The starting design is a helical minibinder of 82 residues, and the prediction finds no settled place for it on its target, an SMI1/KNR4 family protein from Listeria (possibly a single domain).

Target: MERYVAMSTTQKEGVMLADLVKLEQELGIRFSSEYRELVQLVNAPEFGEWLFYPVKDARNLKKTFDDVARNTKLARENGLSNAFIAIAEDGTGDLLCLRIGNSGELLREVYVWLHETGECEQTYRDLGEMIRLQE

Starting design: MTSDELVEKLFPKANPEKRKQLLRAFRIVLRYLAKGKEDEARKYIRKFMRRKYGIVAKGVEMNSKELAKKVYNELLEIYLSQ

Folding the sequences together gives this model.
């Protein structure tokens, strides 16, 4: 993930592990190593059209209150399956999502939730591929 | 002119949440322009307006297509004035 941090158009400080663990506890999940590494290096990164939701940061609650957990819950109220976590948006209604596996760990495959159909489609093999394709 | 001033100029009735959505969209367009990707910039702002016009453009006298072109041209001038 370190090689991709420079590709983010924003360079907000990464979160502490404790804040990431709080997010995982709130959602009852465990993020993949790629996502966990990424958000500790840069919070709320931006890759192409994809604007990542922040992980709530105890050091800056005012700017990180509109976080992954809040947006996932809102997305689920609007038709996103409970099998998915929303991690980013494109500003037009589509969401970048990760799928929850059988044991509560998030799978590495990256999905797009399509606003117009309400369906999630696997679109990228992993976060690394998603980021490289935004160049 | 700034992106904030452009929102005030073209979307004066947008509430704070809608202004935030507009500014995020403008940032994406400006990023495409900075990468020399003019076609992608035009496509993005047209997609944004097609999907969000009814939400962000209440009271605007231009239609969605006209507004997308106007916003693109204004953002291009902002970018070039850097």
């Amino acid at each position: 993930m370190e090689r991709y941090v420079a590709m983010s158009t924003t360079q907000k400080e990464g979160v502490m592990l404790a804040d990431l663990v709080k997010l995982e506890q709130e959602l009852g999940i465990r993020f993949s190593s790629e996502y966990r590494e990424l958000v500790q290096l840069v919070n709320a990164p931006e890759f192409g059209e994809w604007l990542f939701y922040p992980v709530k940061d105890a050091r800056n609650l005012k700017k990180t209150f509109d976080d992954v957990a809040r947006n996932t819950k809102l997305a689920r109220e609007n038709g996103l399956s409970n099998a998915f976590i929303a991690i980013a948006e494109d500003g037009t209604g589509d969401l970048l999502c990760l799928r929850i596996g059988n044991s509560g760990e998030l799978l590495r495959e990256v999905y797009v939730w399509l606003h117009e159909t309400g369906e999630c489609e696997q679109t990228y093999r992993d976060l690394g591929e998603m980021i490289r394709l935004q160049e | 002119m700034t992106s904030d001033e452009l929102v005030e100029k073209l979307f004066p009735k947008a509430n704070p949440e809608k202004r935030k959505q507009l500014l995020r969209a403008f940032r994406i367009v400006l990023r495409y322009l900075a990468k020399g990707k003019e076609d992608e910039a035009r496509k993005y702002i047209r997609k944004f307006m097609r999907r969000k016009y009814g939400i962000v453009a209440k009271g605007v006298e231009m239609n969605s297509k006209e507004l997308a072109k106007k916003v693109y041209n204004e953002l291009l001038e902002i970018y070039l004035s850097q």

All structures and outcomes here are computed, and none is confirmed by experiment. Each design is compared with the parent sequence, the best one so far. Residues belong to the binder unless marked as the target's.

## Design 1: Lys37

Is p.Lys37Glu, a charge reversal in a loop with no known partner, predicted to outperform the parent sequence at binding? No, it underperforms. The binder remains unplaced, so no contact explains why.

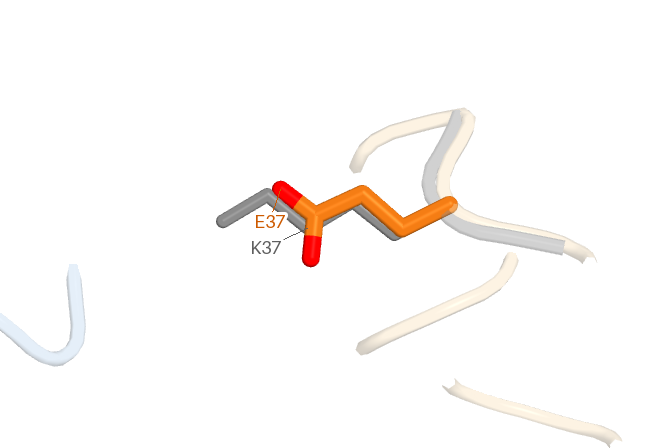
The p.Lys37Glu site, with the old binder laid onto the new pose and no target residue in range; close-ups show old side chains gray, new ones orange and target residues blue. Dashes in these pictures mark polar contacts in a single prediction; only those that persist from model to model count as bonds in the text.

## Design 2: Arg24 and Lys52

Does p.Arg24Lys + p.Lys52Ser, at unplaced positions in helices 2 and 3, leave predicted binding intact? No, it impairs it. No reliable pose emerges, and the mutations' effects cannot be separated.

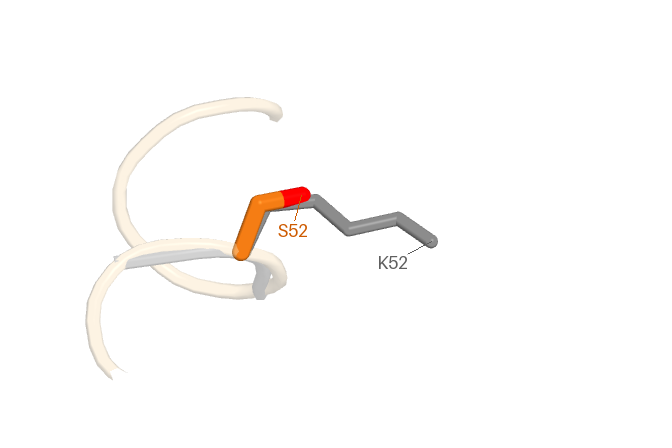
The p.Lys52Ser site, old binder laid onto the new pose, with no target residue in range.

## Design 3: Arg51

Suppose someone swaps in p.Arg51Lys in helix 3, where contacts are unknown. Is that a predicted upgrade? No, more of a wash. One long, positive side chain replaces another, and the placement stays uncertain.

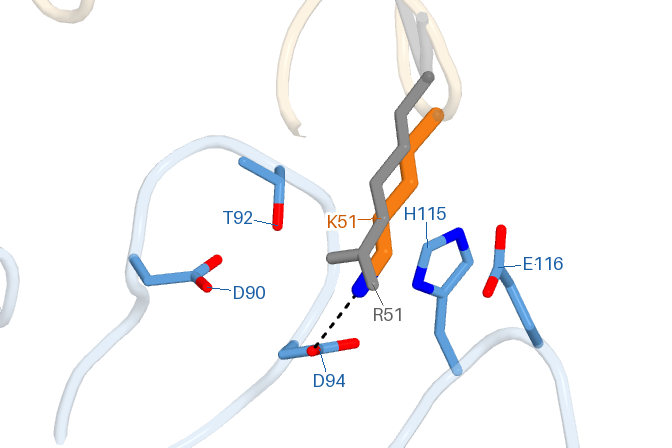
Mutation p.Arg51Lys near target Asp90, Thr92, Asp94, His115 and Glu116.

## Design 4: Asp4 and Tyr32

Is p.Asp4Asn + p.Tyr32Arg, in helices 1 and 2 without established partners, expected to increase affinity? No, a decrease is expected. The added net positive charge does not settle the binder.

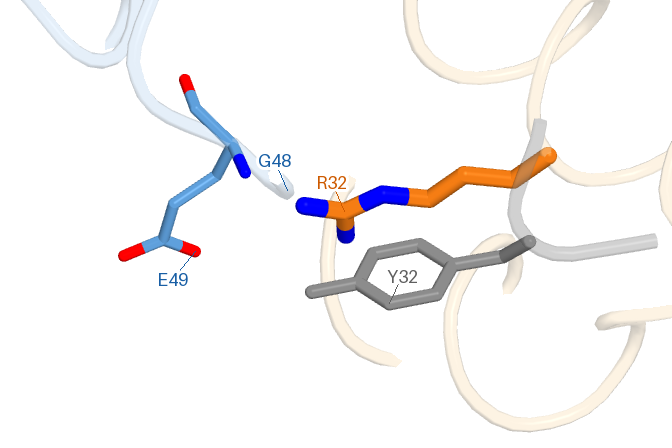
Mutation p.Tyr32Arg near target Gly48 and Glu49.

## Design 5: Ile28

Should we expect p.Ile28Met, at another unplaced helix 2 position, to boost binding? No, expect a decline. Methionine is more flexible than isoleucine, but without a dependable pose the cause is unknown.

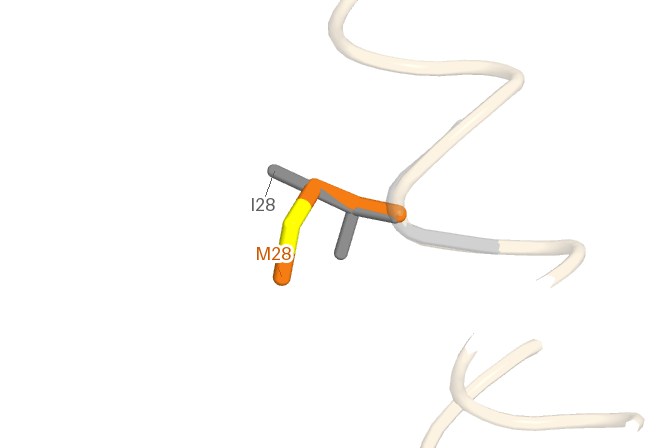
The p.Ile28Met site, old binder laid onto the new pose, with no target residue in range.

## Design 6: Arg24

Does p.Arg24Asn, replacing an arginine with no known partner, bind better than the parent sequence in the prediction? No, it underperforms. The side chain loses reach and charge, and the binder is still adrift.

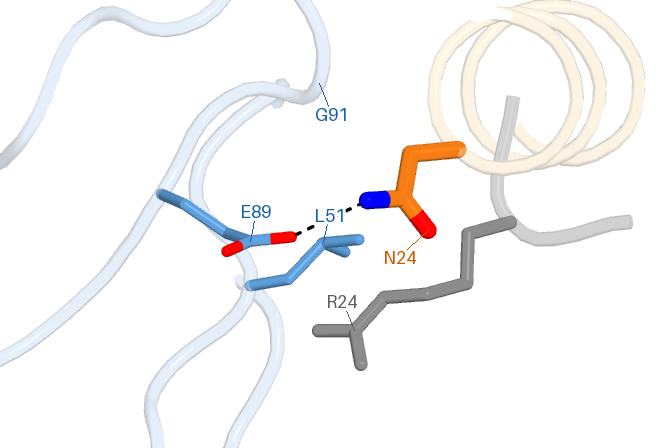
Mutation p.Arg24Asn near target Leu51, Glu89 and Gly91.

## Design 7: Arg51

Does p.Arg51Phe, at this still unplaced helix 3 position, leave predicted binding intact? Yes, and it improves it greatly. A credible pose appears, with Phe51 lying against target Thr92, Gly93 and His115. A flat, nonpolar ring probably suits the backbone exposed at that glycine better than flexible, charged arginine or lysine. This becomes the parent sequence.

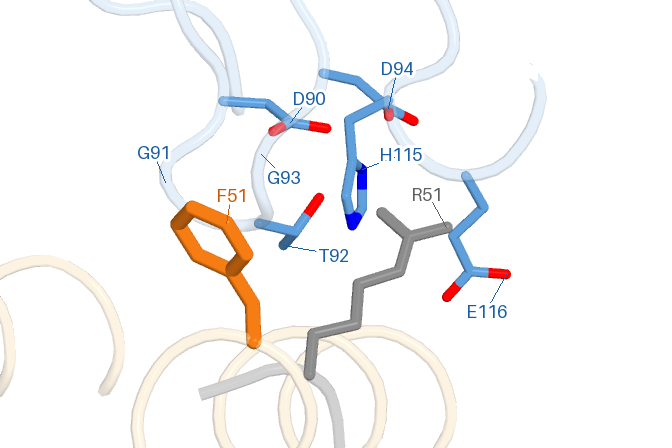
Mutation p.Arg51Phe beside the target's Asp90 to Asp94 stretch, His115 and Glu116.

## Design 8: Ile55

Suppose we try p.Ile55Lys, at a helix 3 position with no lasting target contact. Is that a predicted upgrade? No, a downgrade. Lysine finds no partner either, so contacts leave the loss unexplained.

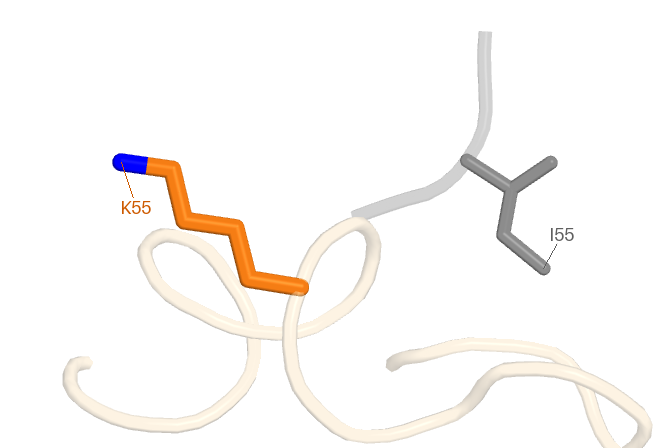
The p.Ile55Lys site, old binder laid onto the new pose, with no target residue in range.

## Design 9: Tyr32 and Lys43

Tyr32 packs against and hydrogen-bonds to target Glu49, while Lys43 in helix 3 has no regular partner. Is p.Tyr32His + p.Lys43Arg expected to increase affinity? No, a decrease is expected.

His32 keeps tyrosine's contacts, and Arg43 forms a salt bridge with target Glu49. Arg31, Lys37 and Lys47 gain contacts with target Thr9, Glu135 and Asp90, respectively. However, Arg24 loses its salt bridge to target Glu46 and its hydrogen bond to target Glu49's backbone, which may outweigh the gains.

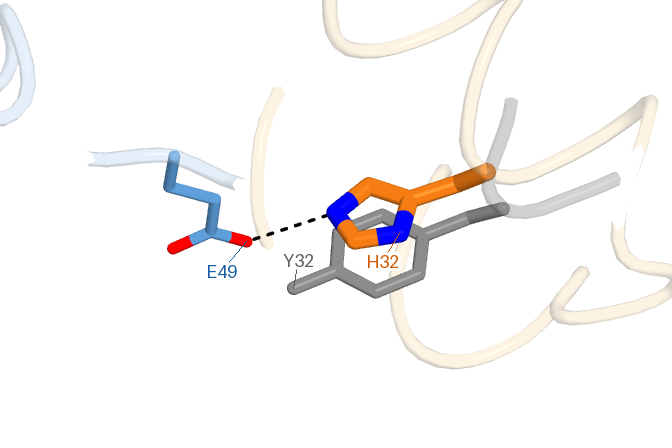
Mutation p.Tyr32His beside target Glu49.

## Design 10: Arg24 and Arg31

Besides those bonds, Arg24 packs against target Glu46 and Leu51, and Arg31, also in helix 2, rests on target Gly48. Should we expect p.Arg24Pro + p.Arg31Ile to boost binding? No, expect a steep decline. The pose dissolves. Proline disrupts helices, and both mutations remove positive charge facing an acidic loop, so either could be responsible.

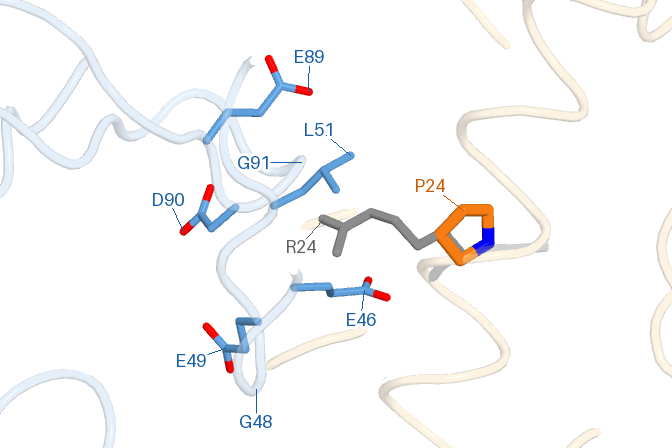
Mutation p.Arg24Pro, laid onto the parent's pose near target Glu46, Gly48, Glu49 and Leu51.

## Design 11: Lys43

Is p.Lys43Arg alone, replacing the unpartnered lysine, predicted to outperform the parent sequence? No, it underperforms badly. Arg43 pairs with target Glu49 and Lys47 with target Asp94, but Arg24 again loses its bonds to target Glu46 and Glu49. In this background, the new bridge seems to come at Arg24's expense.

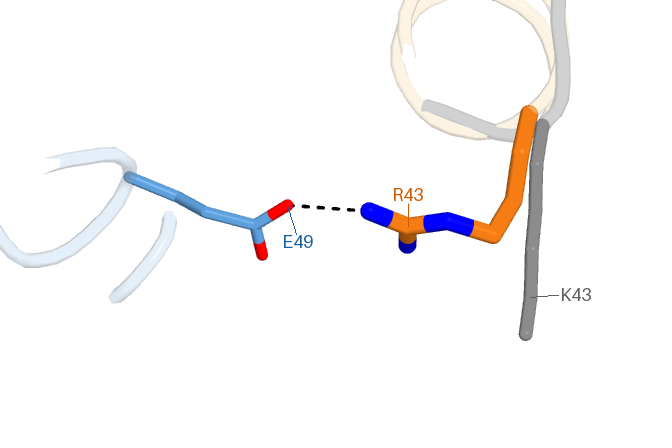
Mutation p.Lys43Arg beside target Glu49.

## Design 12: Phe48

Phe48, in helix 3, just grazes target Gly91 and Thr92. Does p.Phe48Tyr leave predicted binding intact? No, it impairs it severely, and the binder loses its placement. Such faint contacts hardly explain this; perhaps the ring sits where a hydroxyl cannot be accommodated.

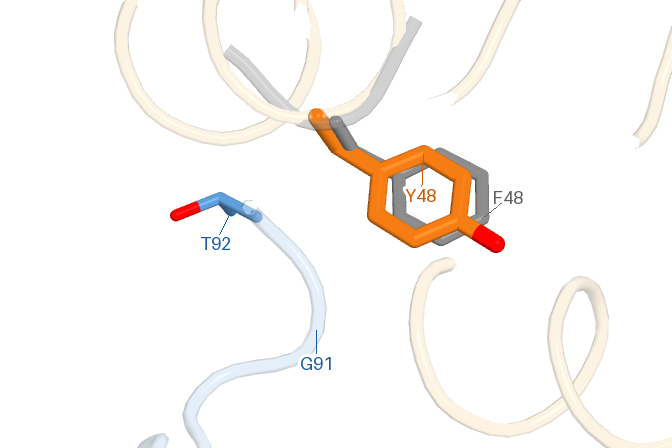
Mutation p.Phe48Tyr, laid onto the parent's pose near target Gly91 and Thr92.

## Design 13: Ile28 and Phe48

Ile28 lies against target Glu49, and Phe48 brushes target Gly91 and Thr92. Would p.Ile28Tyr + p.Phe48Ser be a predicted upgrade? No, a major downgrade, with no trustworthy pose. Tyrosine may crowd the interface, or serine may leave a cavity.

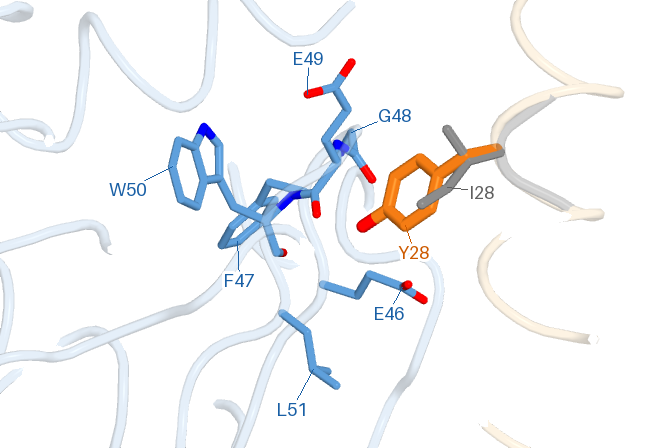
Mutation p.Ile28Tyr, laid onto the parent's pose along the target's Glu46 to Leu51 stretch.

## Design 14: Tyr32 and Tyr44

Both tyrosines pack against target Glu49. Tyr32 also hydrogen-bonds to it, while Tyr44, in helix 3, touches target Thr92 and hydrogen-bonds to target Asp90's backbone. Is p.Tyr32Gln + p.Tyr44Ile expected to increase affinity? No, a large decrease is expected, and the pose becomes uncertain. Both rings are gone and isoleucine cannot replace the backbone bond, though neither mutation can be blamed alone.

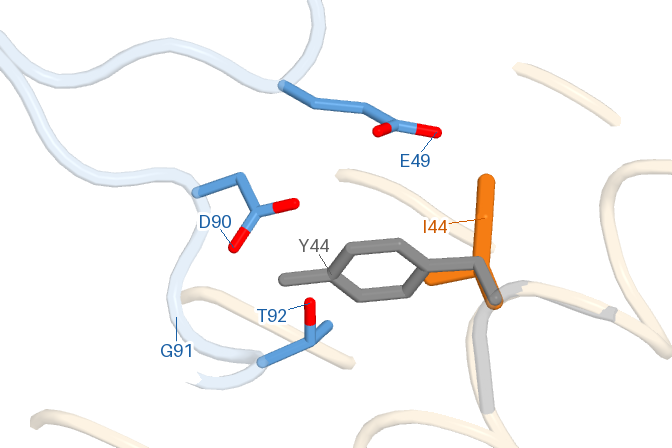
Mutation p.Tyr44Ile, laid onto the parent's pose near target Glu49, Asp90, Gly91 and Thr92.

## Design 15: Ile28 and Lys37

Ile28 rests on target Glu49, and Lys37 only skims target Glu135. Should we expect p.Ile28Gln + p.Lys37His to boost binding? No, expect a sharp decline. The binder no longer settles. Losing isoleucine's compact, nonpolar packing is a plausible cause, but His37 may contribute.

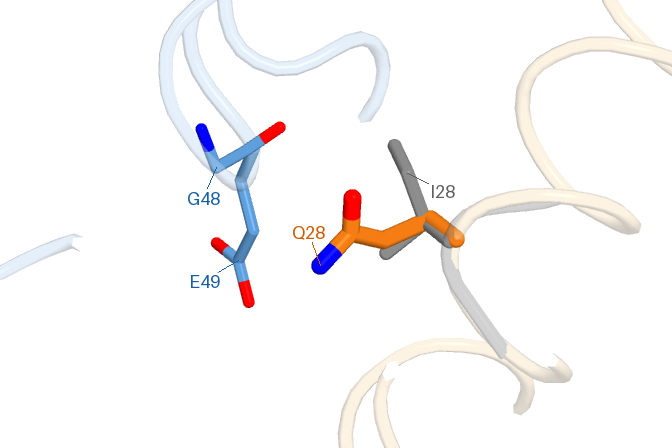
Mutation p.Ile28Gln, laid onto the parent's pose near target Gly48 and Glu49.

## Design 16: Phe48

Is p.Phe48Asn, removing the ring that grazes target Gly91 and Thr92, predicted to outperform the parent sequence? No, it falls far short, without a reliable pose. Since tyrosine also fares poorly, this position seems to need a wholly nonpolar side chain, perhaps to support the binder's own fold.

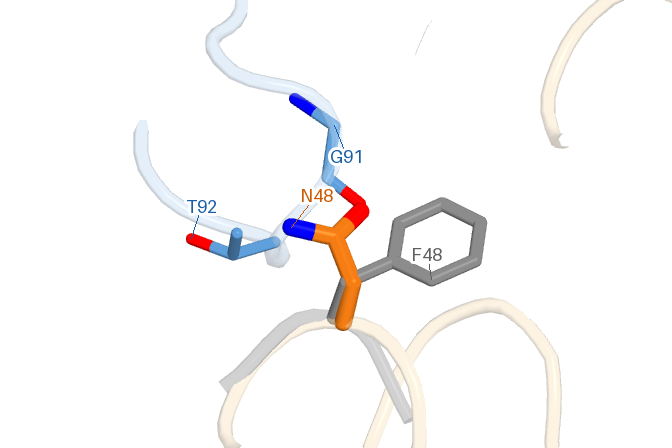
Mutation p.Phe48Asn, laid onto the parent's pose near target Gly91 and Thr92.

## Design 17: Lys52 and Ile55

Lys52 makes glancing contact with target Gly91, and Ile55 has no steady partner. Does p.Lys52Ala + p.Ile55Lys leave predicted binding intact? Yes, and it improves it.

Neither new residue holds the target, but Lys47 gains salt bridges to target Asp90 and Asp94. Because p.Ile55Lys alone does worse, Ala52 appears to matter, by itself or in combination. Its small side chain may let helix 3 sit more snugly. Both mutations join the parent sequence.

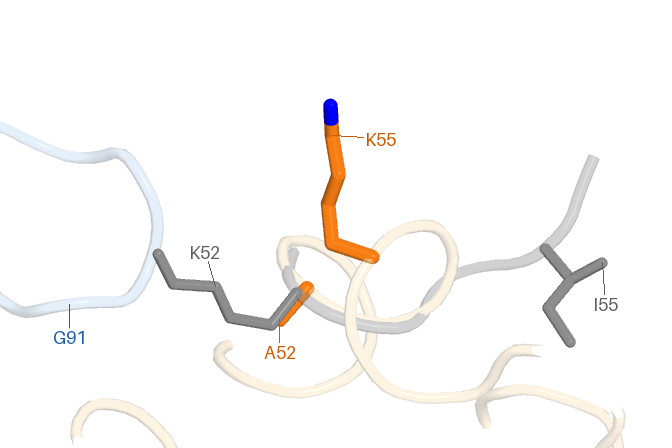
Mutations p.Lys52Ala + p.Ile55Lys, with target Gly91.

## Design 18: Tyr32 and Lys43

Tyr32 still packs against and hydrogen-bonds to target Glu49, and Lys43 remains unpartnered. Suppose we apply p.Tyr32His + p.Lys43Arg to this parent sequence. Is that a predicted upgrade? Yes, an upgrade, and both are kept.

As in design 9, His32 preserves tyrosine's contacts and Arg43 bridges to target Glu49, but now Arg24 keeps its bonds. The mutations at 52 and 55 presumably let these interactions coexist.

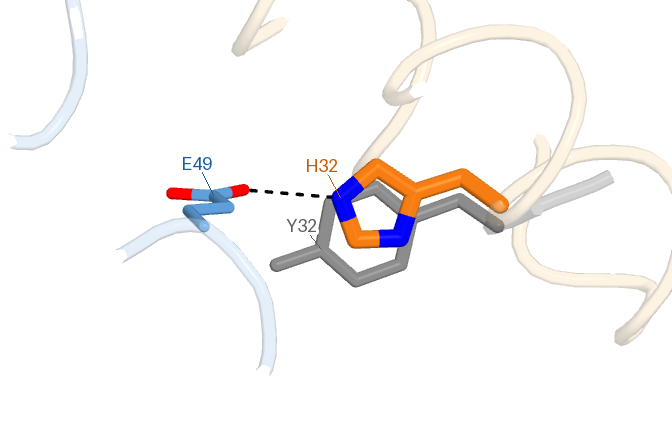
Mutation p.Tyr32His next to target Glu49.

## What this target wants

The best design carries p.Tyr32His + p.Lys43Arg + p.Arg51Phe + p.Lys52Ala + p.Ile55Lys. It has a confidently modelled interface and far better predicted binding than the start.

Best design: MTSDELVEKLFPKANPEKRKQLLRAFRIVLRHLAKGKEDEARRYIRKFMRFAYGKVAKGVEMNSKELAKKVYNELLEIYLSQ

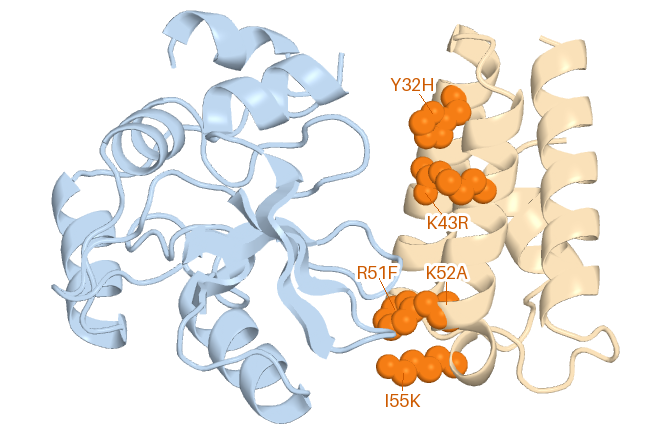
The whole final complex, target pale blue and binder pale orange, with side chains that differ from the start as orange spheres.

The predictions favor aromatic packing surrounded by positive charges that meet the target's acidic loops. Position 51 wants a ring, with phenylalanine covering target Gly91, Thr92, Gly93 and His115. Nearby, Lys47 pairs with target Asp90 and Asp94, and Arg50 with target Glu116. Tyr44 spans target Glu49 and Thr92 and bonds to target Asp90's backbone.

Along helix 2, Arg24 and Arg31 pair with target Glu46 and hydrogen-bond to that loop's backbone. Target Glu49 takes nonpolar packing from Ile28, a hydrogen-bonding ring at 32 and a salt bridge from Arg43, although the binder's Glu40 sits close enough to repel it. His32 and Arg43 are favored only together with Ala52 and Lys55.

The predictions argue against a flexible positive residue at 51, polar replacements for Phe48 and, less certainly, replacing Ile28, Tyr44 or the helix 2 arginines. They also disfavor gaining a salt bridge at the cost of Arg24's hold on the target.